A leucine on a surface loop of the target, a bacterial phosphoesterase, lay within reach of several parts of the starting design, a three-helix minibinder of 67 residues. All structures and binding effects described here were computed, and none was measured.

Target sequence: MSYRIVVVSDSHGNLHALRRIVEHEYPFDMLIHCGDGVGDLFHAGIPLEAVVVRVPGNVDMGRVTDMEQVVFHDVGDRRIMVTHGDLFRLHQGYEDILREGRKSAADFIFFGHTHKKFLLPGKPLLFNPGPVSSGVYGLVTIDGEWRFEHRRLEEGQ

Starting binder sequence: MPSFNLFFIMYAVKHENLSLEELKELLAHLEKGLEEAEANPKSTAKFRAGIREVIDAAKEKIAEKEQ

That leucine, the target's L48, was contacted by L30 and I51 of the binder, and by F47, which also reached the target's E49. On the binder's first helix, F8 lay against target residues L41, F42 and R54, while A12 and the nearby loop residue L18 also met F42. From the second helix, E22 hydrogen-bonded to the target's H43 and E25 formed a salt bridge with its R19.

## Step 1: H29→E

With H29→E introduced, the predicted verdict was a large impairment of binding, and the starting design remained the running best. The histidine, on the second helix, had rested on the target's G45 and hydrogen-bonded to the backbone of I46. The variant could not be placed reliably on the target. Glutamate has no flat ring and cannot ordinarily donate a side-chain hydrogen bond, so it may have been a poor partner for this stretch of backbone.

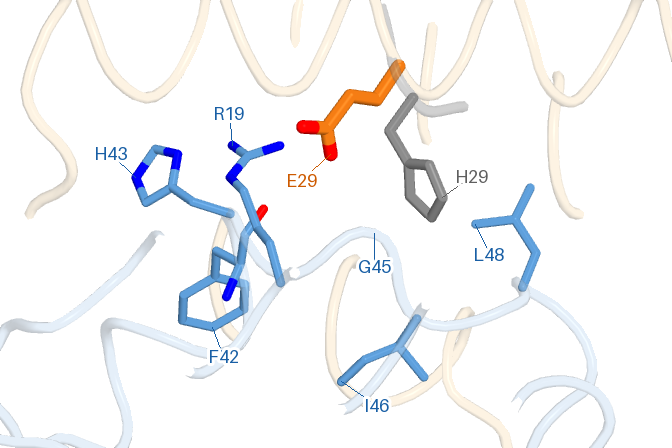
H29→E near target residues G45, I46 and L48, with the old side chain in gray, the new one in orange and the target's residues in blue. Only one of the repeated predictions is pictured each time, with dashes for its possible hydrogen bonds; the text goes by what most predictions agree on, which may be fewer bonds.

## Step 2: S3→K

The S3→K variant's affinity was estimated to be far higher than that of the running best, and the edit was carried forward. In the binder's N-terminal loop, serine had hydrogen-bonded to the backbone of the target's L48. Lysine instead paired its own backbone with that of V52 on a target strand, and the neighbouring P2 settled against the target's V53, V71 and H73. The binder's N5 lost a hydrogen bond to the target's P47 backbone, and F8 left F42. The benefit probably came from repositioning the loop, since the lysine formed no salt bridge.

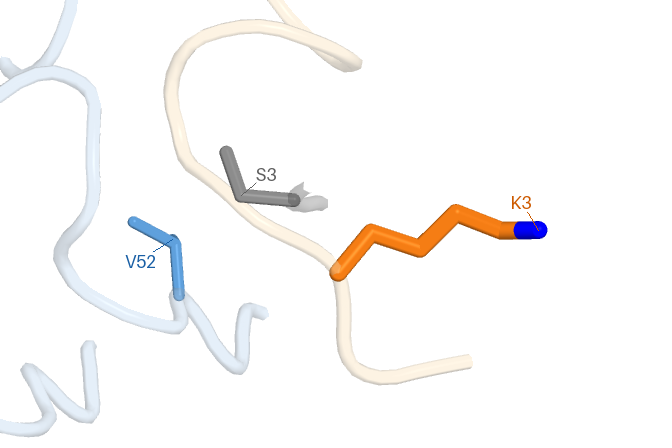
S3→K beside the target's V52, with the old binder laid onto the new pose.

## Step 3: E22→I

Judged against the running best, the E22→I variant's modelled hold was far looser, and the edit was dropped. The second-helix glutamate had lain against the target's H43; with isoleucine, no dependable binding arrangement emerged. A polar, acidic side chain may suit the surroundings of that histidine better than a branched hydrocarbon.

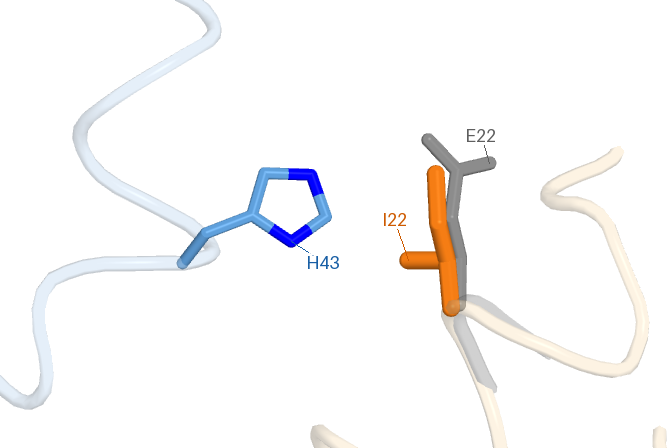
E22→I near the target's H43, with the variant laid onto the earlier design's pose.

## Step 4: I9→V

Introducing I9→V left predicted binding essentially unchanged, and isoleucine was retained. Both side chains only grazed the target's L48 from the first helix, so shortening this one by a carbon apparently gave up little.

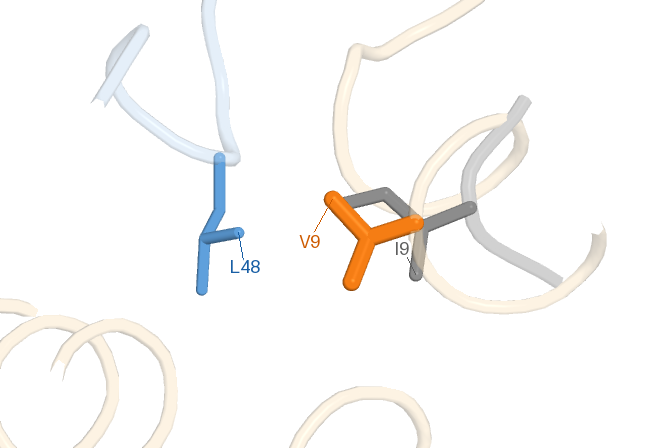
I9→V and the target's L48.

## Step 5: A12→V

The A12→V variant's estimated affinity fell far below that of the running best, so alanine stayed. Valine met the target's F42 just as alanine had, and the binder's F8 regained contact with that ring. These contacts did not explain the loss. Valine is bulkier and less comfortable in a helix, either of which might have mattered.

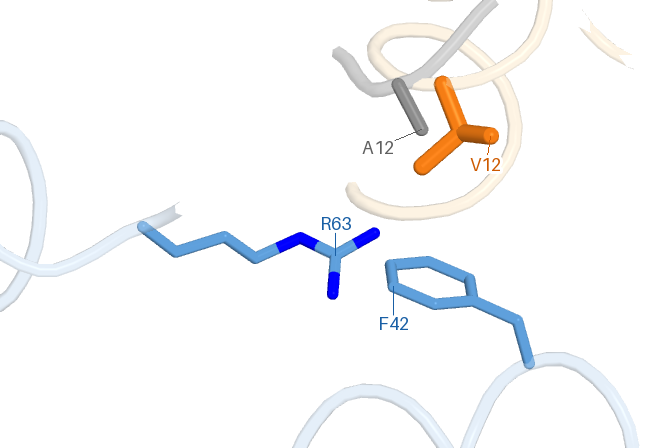
A12→V with target residues F42 and R63.

## Step 6: E36→R

Against the running best, the E36→R variant was predicted to hold the target more firmly, and it became the new running best. Glutamate at this second-helix position had made no lasting contact. Arginine reached the target's Y26, although the binder's A12 came away from F42. Its long chain and flat, positively charged tip are well suited to lying against an aromatic ring, which plausibly accounted for the gain.

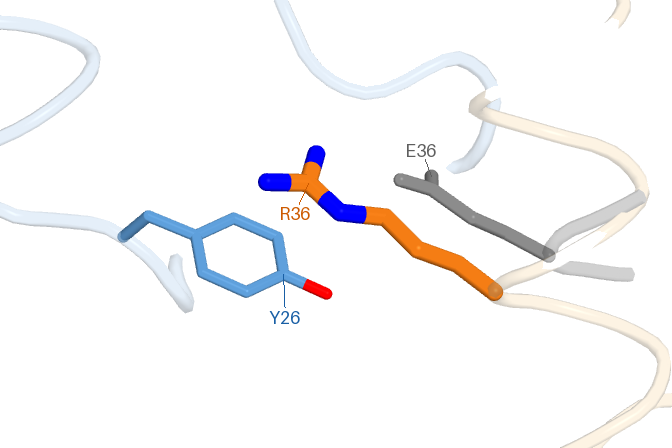
E36→R beside the target's Y26.

## Step 7: P2→Y, K3→R, F8→M and L18→M

When P2→Y, K3→R, F8→M and L18→M were introduced together, the computed verdict was a large impairment, and none was kept. Tyrosine gave up proline's contacts with the target's V53, V71 and H73, though R3 reached H73 and preserved the backbone pairing with V52. M8 added the target's L41 and F42 to phenylalanine's partners, V52 and R54, and M18 stayed on F42.

Elsewhere, the binder's I9 and A12 gained F42 while E22 lost it, and F4 and R36 parted from the target's E49 and Y26, respectively. No single edit could be blamed, but a more extensively covered F42 evidently did not ensure better predicted binding.

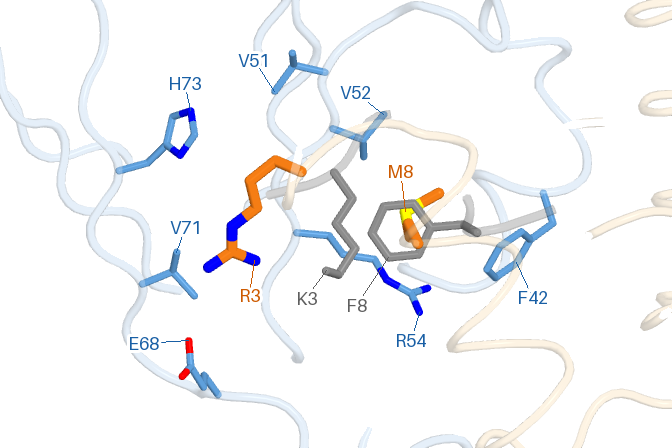
K3→R and F8→M among target residues including F42, V52, R54 and H73.

## Step 8: F8→H

Affinity for the F8→H variant was estimated to be much lower than for the running best, and the edit was discarded. Phenylalanine had lain on the target's V52 and R54, whereas histidine found no stable partner. The binder's P2 also left the target's V53 and V71, and L6 lost a backbone hydrogen bond to L48, although H29 gained contact with that leucine. The smaller, more polar ring probably made a poor cover for the valine and the hydrocarbon portion of the arginine.

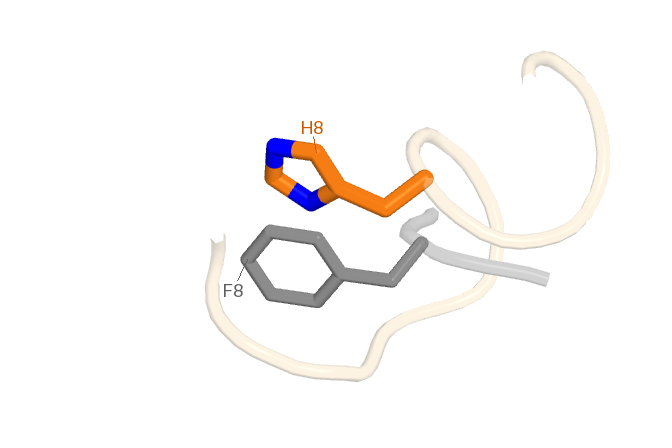
F8→H, with the old binder laid onto the new pose and no target residue close enough to be drawn.

## Step 9: F8→E, H29→Y, G33→A and R36→A

Compared with the running best, the variant carrying F8→E, H29→Y, G33→A and R36→A had a far looser predicted hold and was set aside. It yielded no trustworthy model of the complex. The edits replaced the side chains that had met the target's V52 and R54, its G45 and I46, and its Y26, and added a methyl group where G33 had skimmed L48. Their separate contributions could not be resolved.

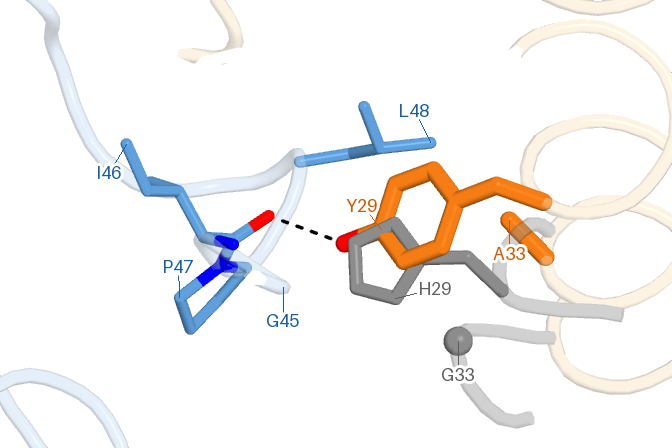
H29→Y and G33→A beside target residues G45, I46, P47 and L48.

## Step 10: M1→S, F4→T, N5→M and E22→D

With M1→S, F4→T, N5→M and E22→D introduced, the predicted verdict was an improvement, and all four were carried forward. At the start of the first helix, M5 lost asparagine's hydrogen bond to the target's I46 backbone. It kept the contacts with I46, L48 and V52 and the backbone pairing with A50, and extended to F42. T4 retained the target's E49 but not V51, S1 gave up a marginal contact with V52, and D22 left F42 and only brushed H43.

The binder's F8, I9 and A12 now met the target's F42 in place of L18 and L26, and P2 left V71. A flexible, nonpolar methionine seemed a natural fit among so many hydrophobic side chains, but the gain belonged to the four edits jointly.

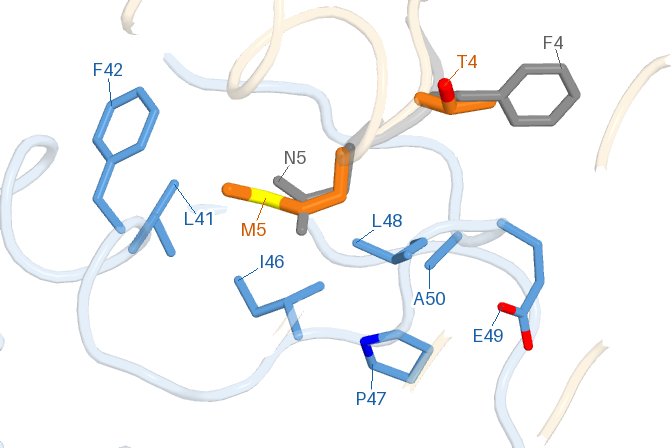
N5→M and F4→T among target residues including F42, I46, L48, E49 and A50.

## Step 11: F8→I

The F8→I variant's affinity was estimated to be close to that of the running best, and phenylalanine remained. Isoleucine covered the same target residues, F42, V52 and R54, although the binder's I9 slipped off F42. Taken with the histidine result, this suggested that hydrophobic bulk mattered more at position 8 than aromaticity.

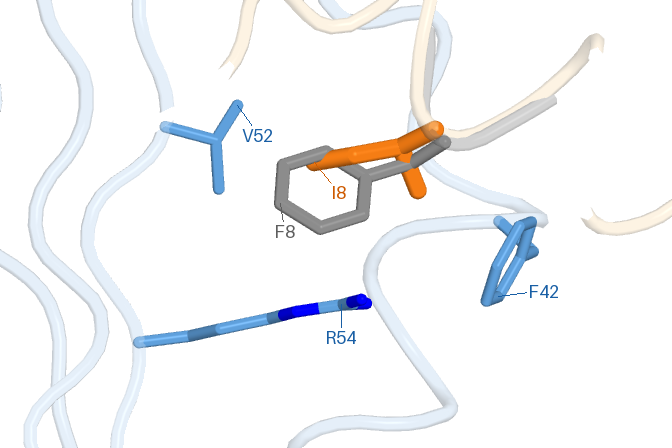
F8→I with target residues F42, V52 and R54.

## Step 12: P2→A

Judged against the running best, the P2→A variant's modelled hold was neither firmer nor looser, and the edit was not adopted. Alanine kept proline's contact with the target's H73 but lost V51. The binder's T4 also left the target's E49, while L26 returned to F42. The proline ring thus appeared dispensable in this design.

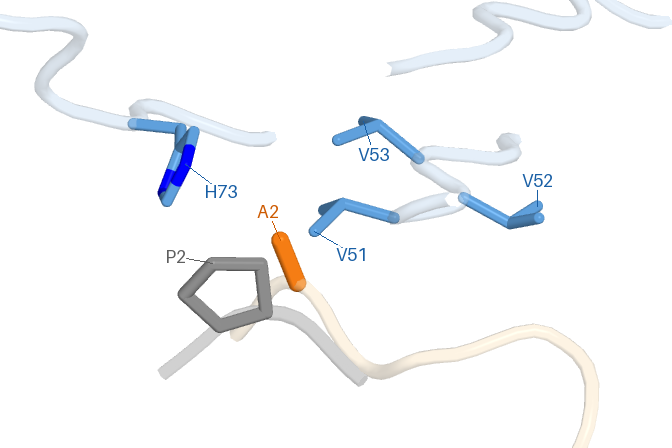
P2→A near target residues V51, V52, V53 and H73.

## Step 13: K3→S, L6→I, F8→H and L30→E

Introducing K3→S, L6→I, F8→H and L30→E severely impaired predicted binding, and the running best stood. No reliable bound arrangement was found. The set reversed the favourable edit at position 3, repeated the unfavourable histidine at position 8, and altered both L6 and L30, which had lain against the target's L48. A charge beside that leucine was a plausible further liability, though it was not tested alone.

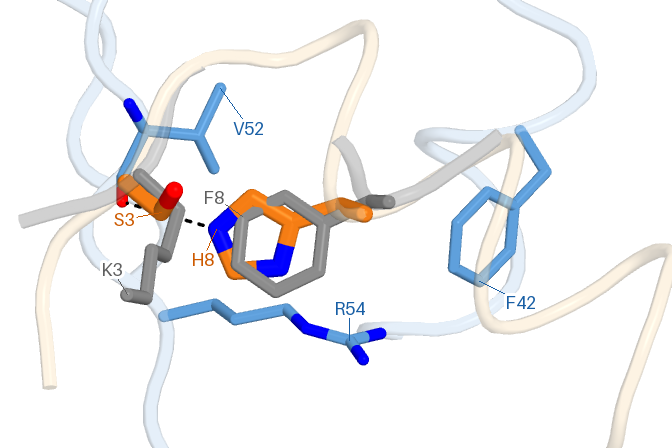
F8→H and K3→S with target residues F42, V52 and R54.

## Step 14: K3→Q, F8→Y, G33→E and I51→K

The variant combining K3→Q, F8→Y, G33→E and I51→K had a lower estimated affinity than the running best and was not retained. Q3 preserved the backbone pairing with the target's V52, and Y8 kept phenylalanine's partners. E33 lay against the target's Y26 and L48 and hydrogen-bonded to the tyrosine and to the leucine's backbone, but came close to the like-charged E49. On the third helix, K51 stayed on L48 and formed a salt bridge with E49.

The binder's M5 gained a backbone bond to L48, while F47 lost contact with it. Charge repulsion and a more polar setting for that leucine may have outweighed the new bonds, although no edit was isolated.

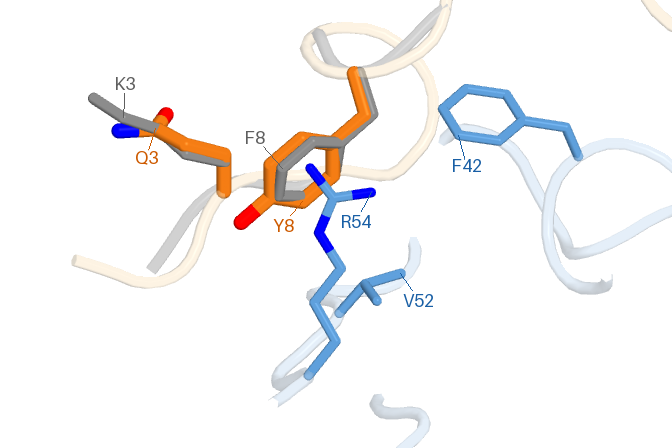
F8→Y and K3→Q near target residues F42, V52 and R54.

## Step 15: I51→F

Relative to the running best, the I51→F variant's predicted hold was much looser, so isoleucine was kept. Phenylalanine still rested on the target's L48, but the binder's R36 lost Y26. The larger ring may have disturbed the seating of the neighbouring helix, though the contacts did not fully account for so large a decline.

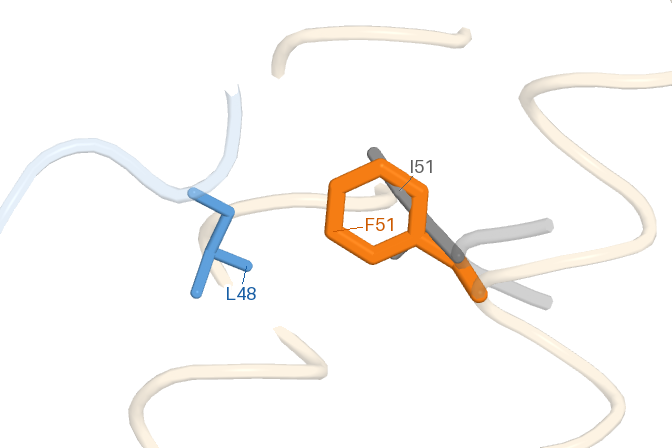
I51→F beside the target's L48.

## Step 16: S1→D, F8→E, E25→K and F47→Q

With S1→D, F8→E, E25→K and F47→Q introduced, the computed verdict was an impairment, and the set was dropped. D1, like serine, had no persistent partner. E8 stayed on the target's F42 and formed a salt bridge with R54, but lost V52. K25 forfeited glutamate's salt bridge to the target's R19 and its hydrogen bond and packing with H43, as might be expected of a charge reversal beside arginine. Q47 lost phenylalanine's contacts with the target's L48 and E49. The new salt bridge, and a backbone bond from the binder's M5 to L48, apparently did not make up for these combined losses.

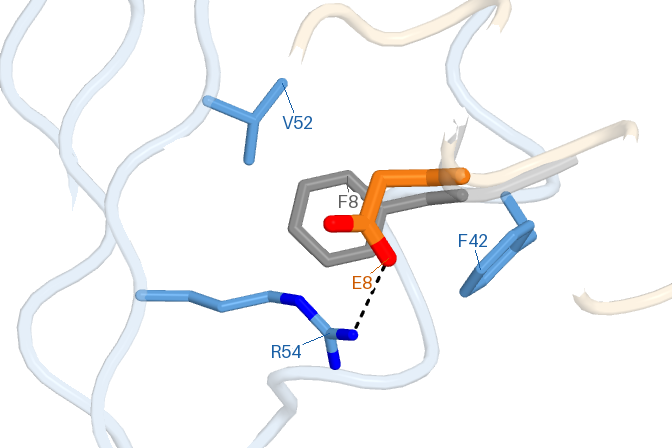
F8→E with target residues F42, V52 and R54.

## Step 17: T4→F

The T4→F variant's affinity was estimated to lie far below that of the running best, and threonine remained. Where threonine had met the target's E49, phenylalanine lay on V52 and R54, already partners of the binder's F8. The binder's K3 lost its backbone pairing with V52, P2 left H73, and M5 left F42, which L18 and L26 regained. The ring appeared to have pulled the N-terminal loop out of position. This reversal isolated one edit from step 10 and supported threonine in the present sequence, although earlier designs had accommodated phenylalanine.

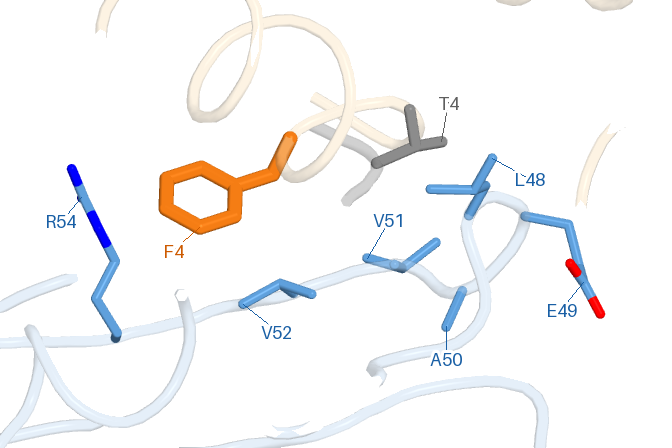
T4→F among target residues including E49, V51, V52 and R54.

## Step 18: L6→F

Judged against the running best, the L6→F variant's modelled hold was about as firm, and leucine was retained. Both first-helix residues lay against the target's L48 and formed a backbone hydrogen bond with it, though in the variant the binder's I9 and A12 left F42. The position seemed able to take either hydrophobic side chain.

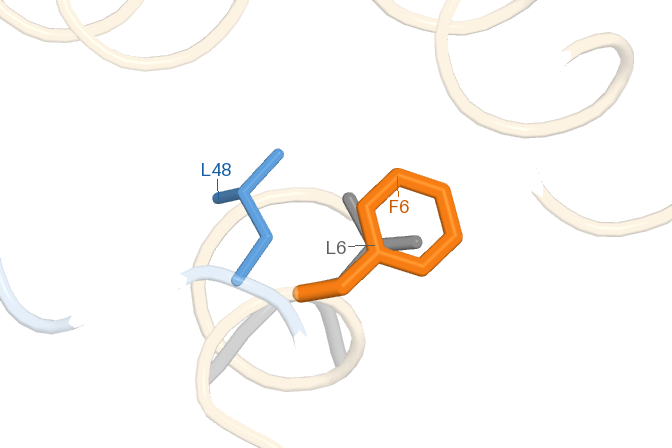
L6→F and the target's L48.

## The design and its site

The best design overall was the one reached in step 10, carrying M1→S, S3→K, F4→T, N5→M, E22→D and E36→R. It was predicted to bind far better than the starting design, and its interface was modelled with confidence.

Final binder sequence: SPKTMLFFIMYAVKHENLSLEDLKELLAHLEKGLERAEANPKSTAKFRAGIREVIDAAKEKIAEKEQ

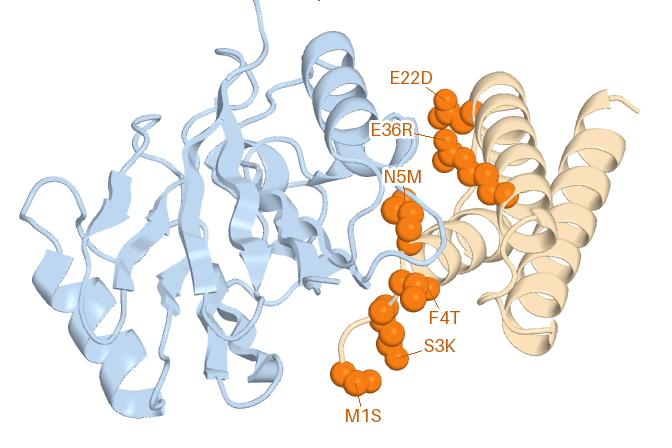
The whole final complex, with the target in pale blue, the binder in pale orange and the side chains that differ from the start as orange spheres.

The predictions favoured a hydrophobic cover for the target's L48, F42 and V52. Binder residues M5, L6, L30, F47 and I51 surrounded L48, while M5, F8, I9 and A12 met F42. Position 8, which also lay on V52 and R54, did about equally well with phenylalanine or isoleucine, and position 6 with leucine or phenylalanine.

They also favoured an N-terminal segment whose backbone paired with the target's V52, A50 and L48, with lysine rather than serine at binder position 3 and threonine at position 4. Along the second helix, the preferred design kept an acidic residue at 22, glutamate at 25 for the target's R19 and H43, histidine at 29 for G45 and I46, and arginine at 36 for Y26. The evidence for E25, L30 and F47 was less direct, because they were changed only alongside other residues.

The predictions argued against histidine at binder position 8, isoleucine at 22 and glutamate at 29. They likewise disfavoured added bulk in the form of valine at 12 or phenylalanine at 4 or 51, and gave no support to trading hydrophobic contacts for new salt bridges.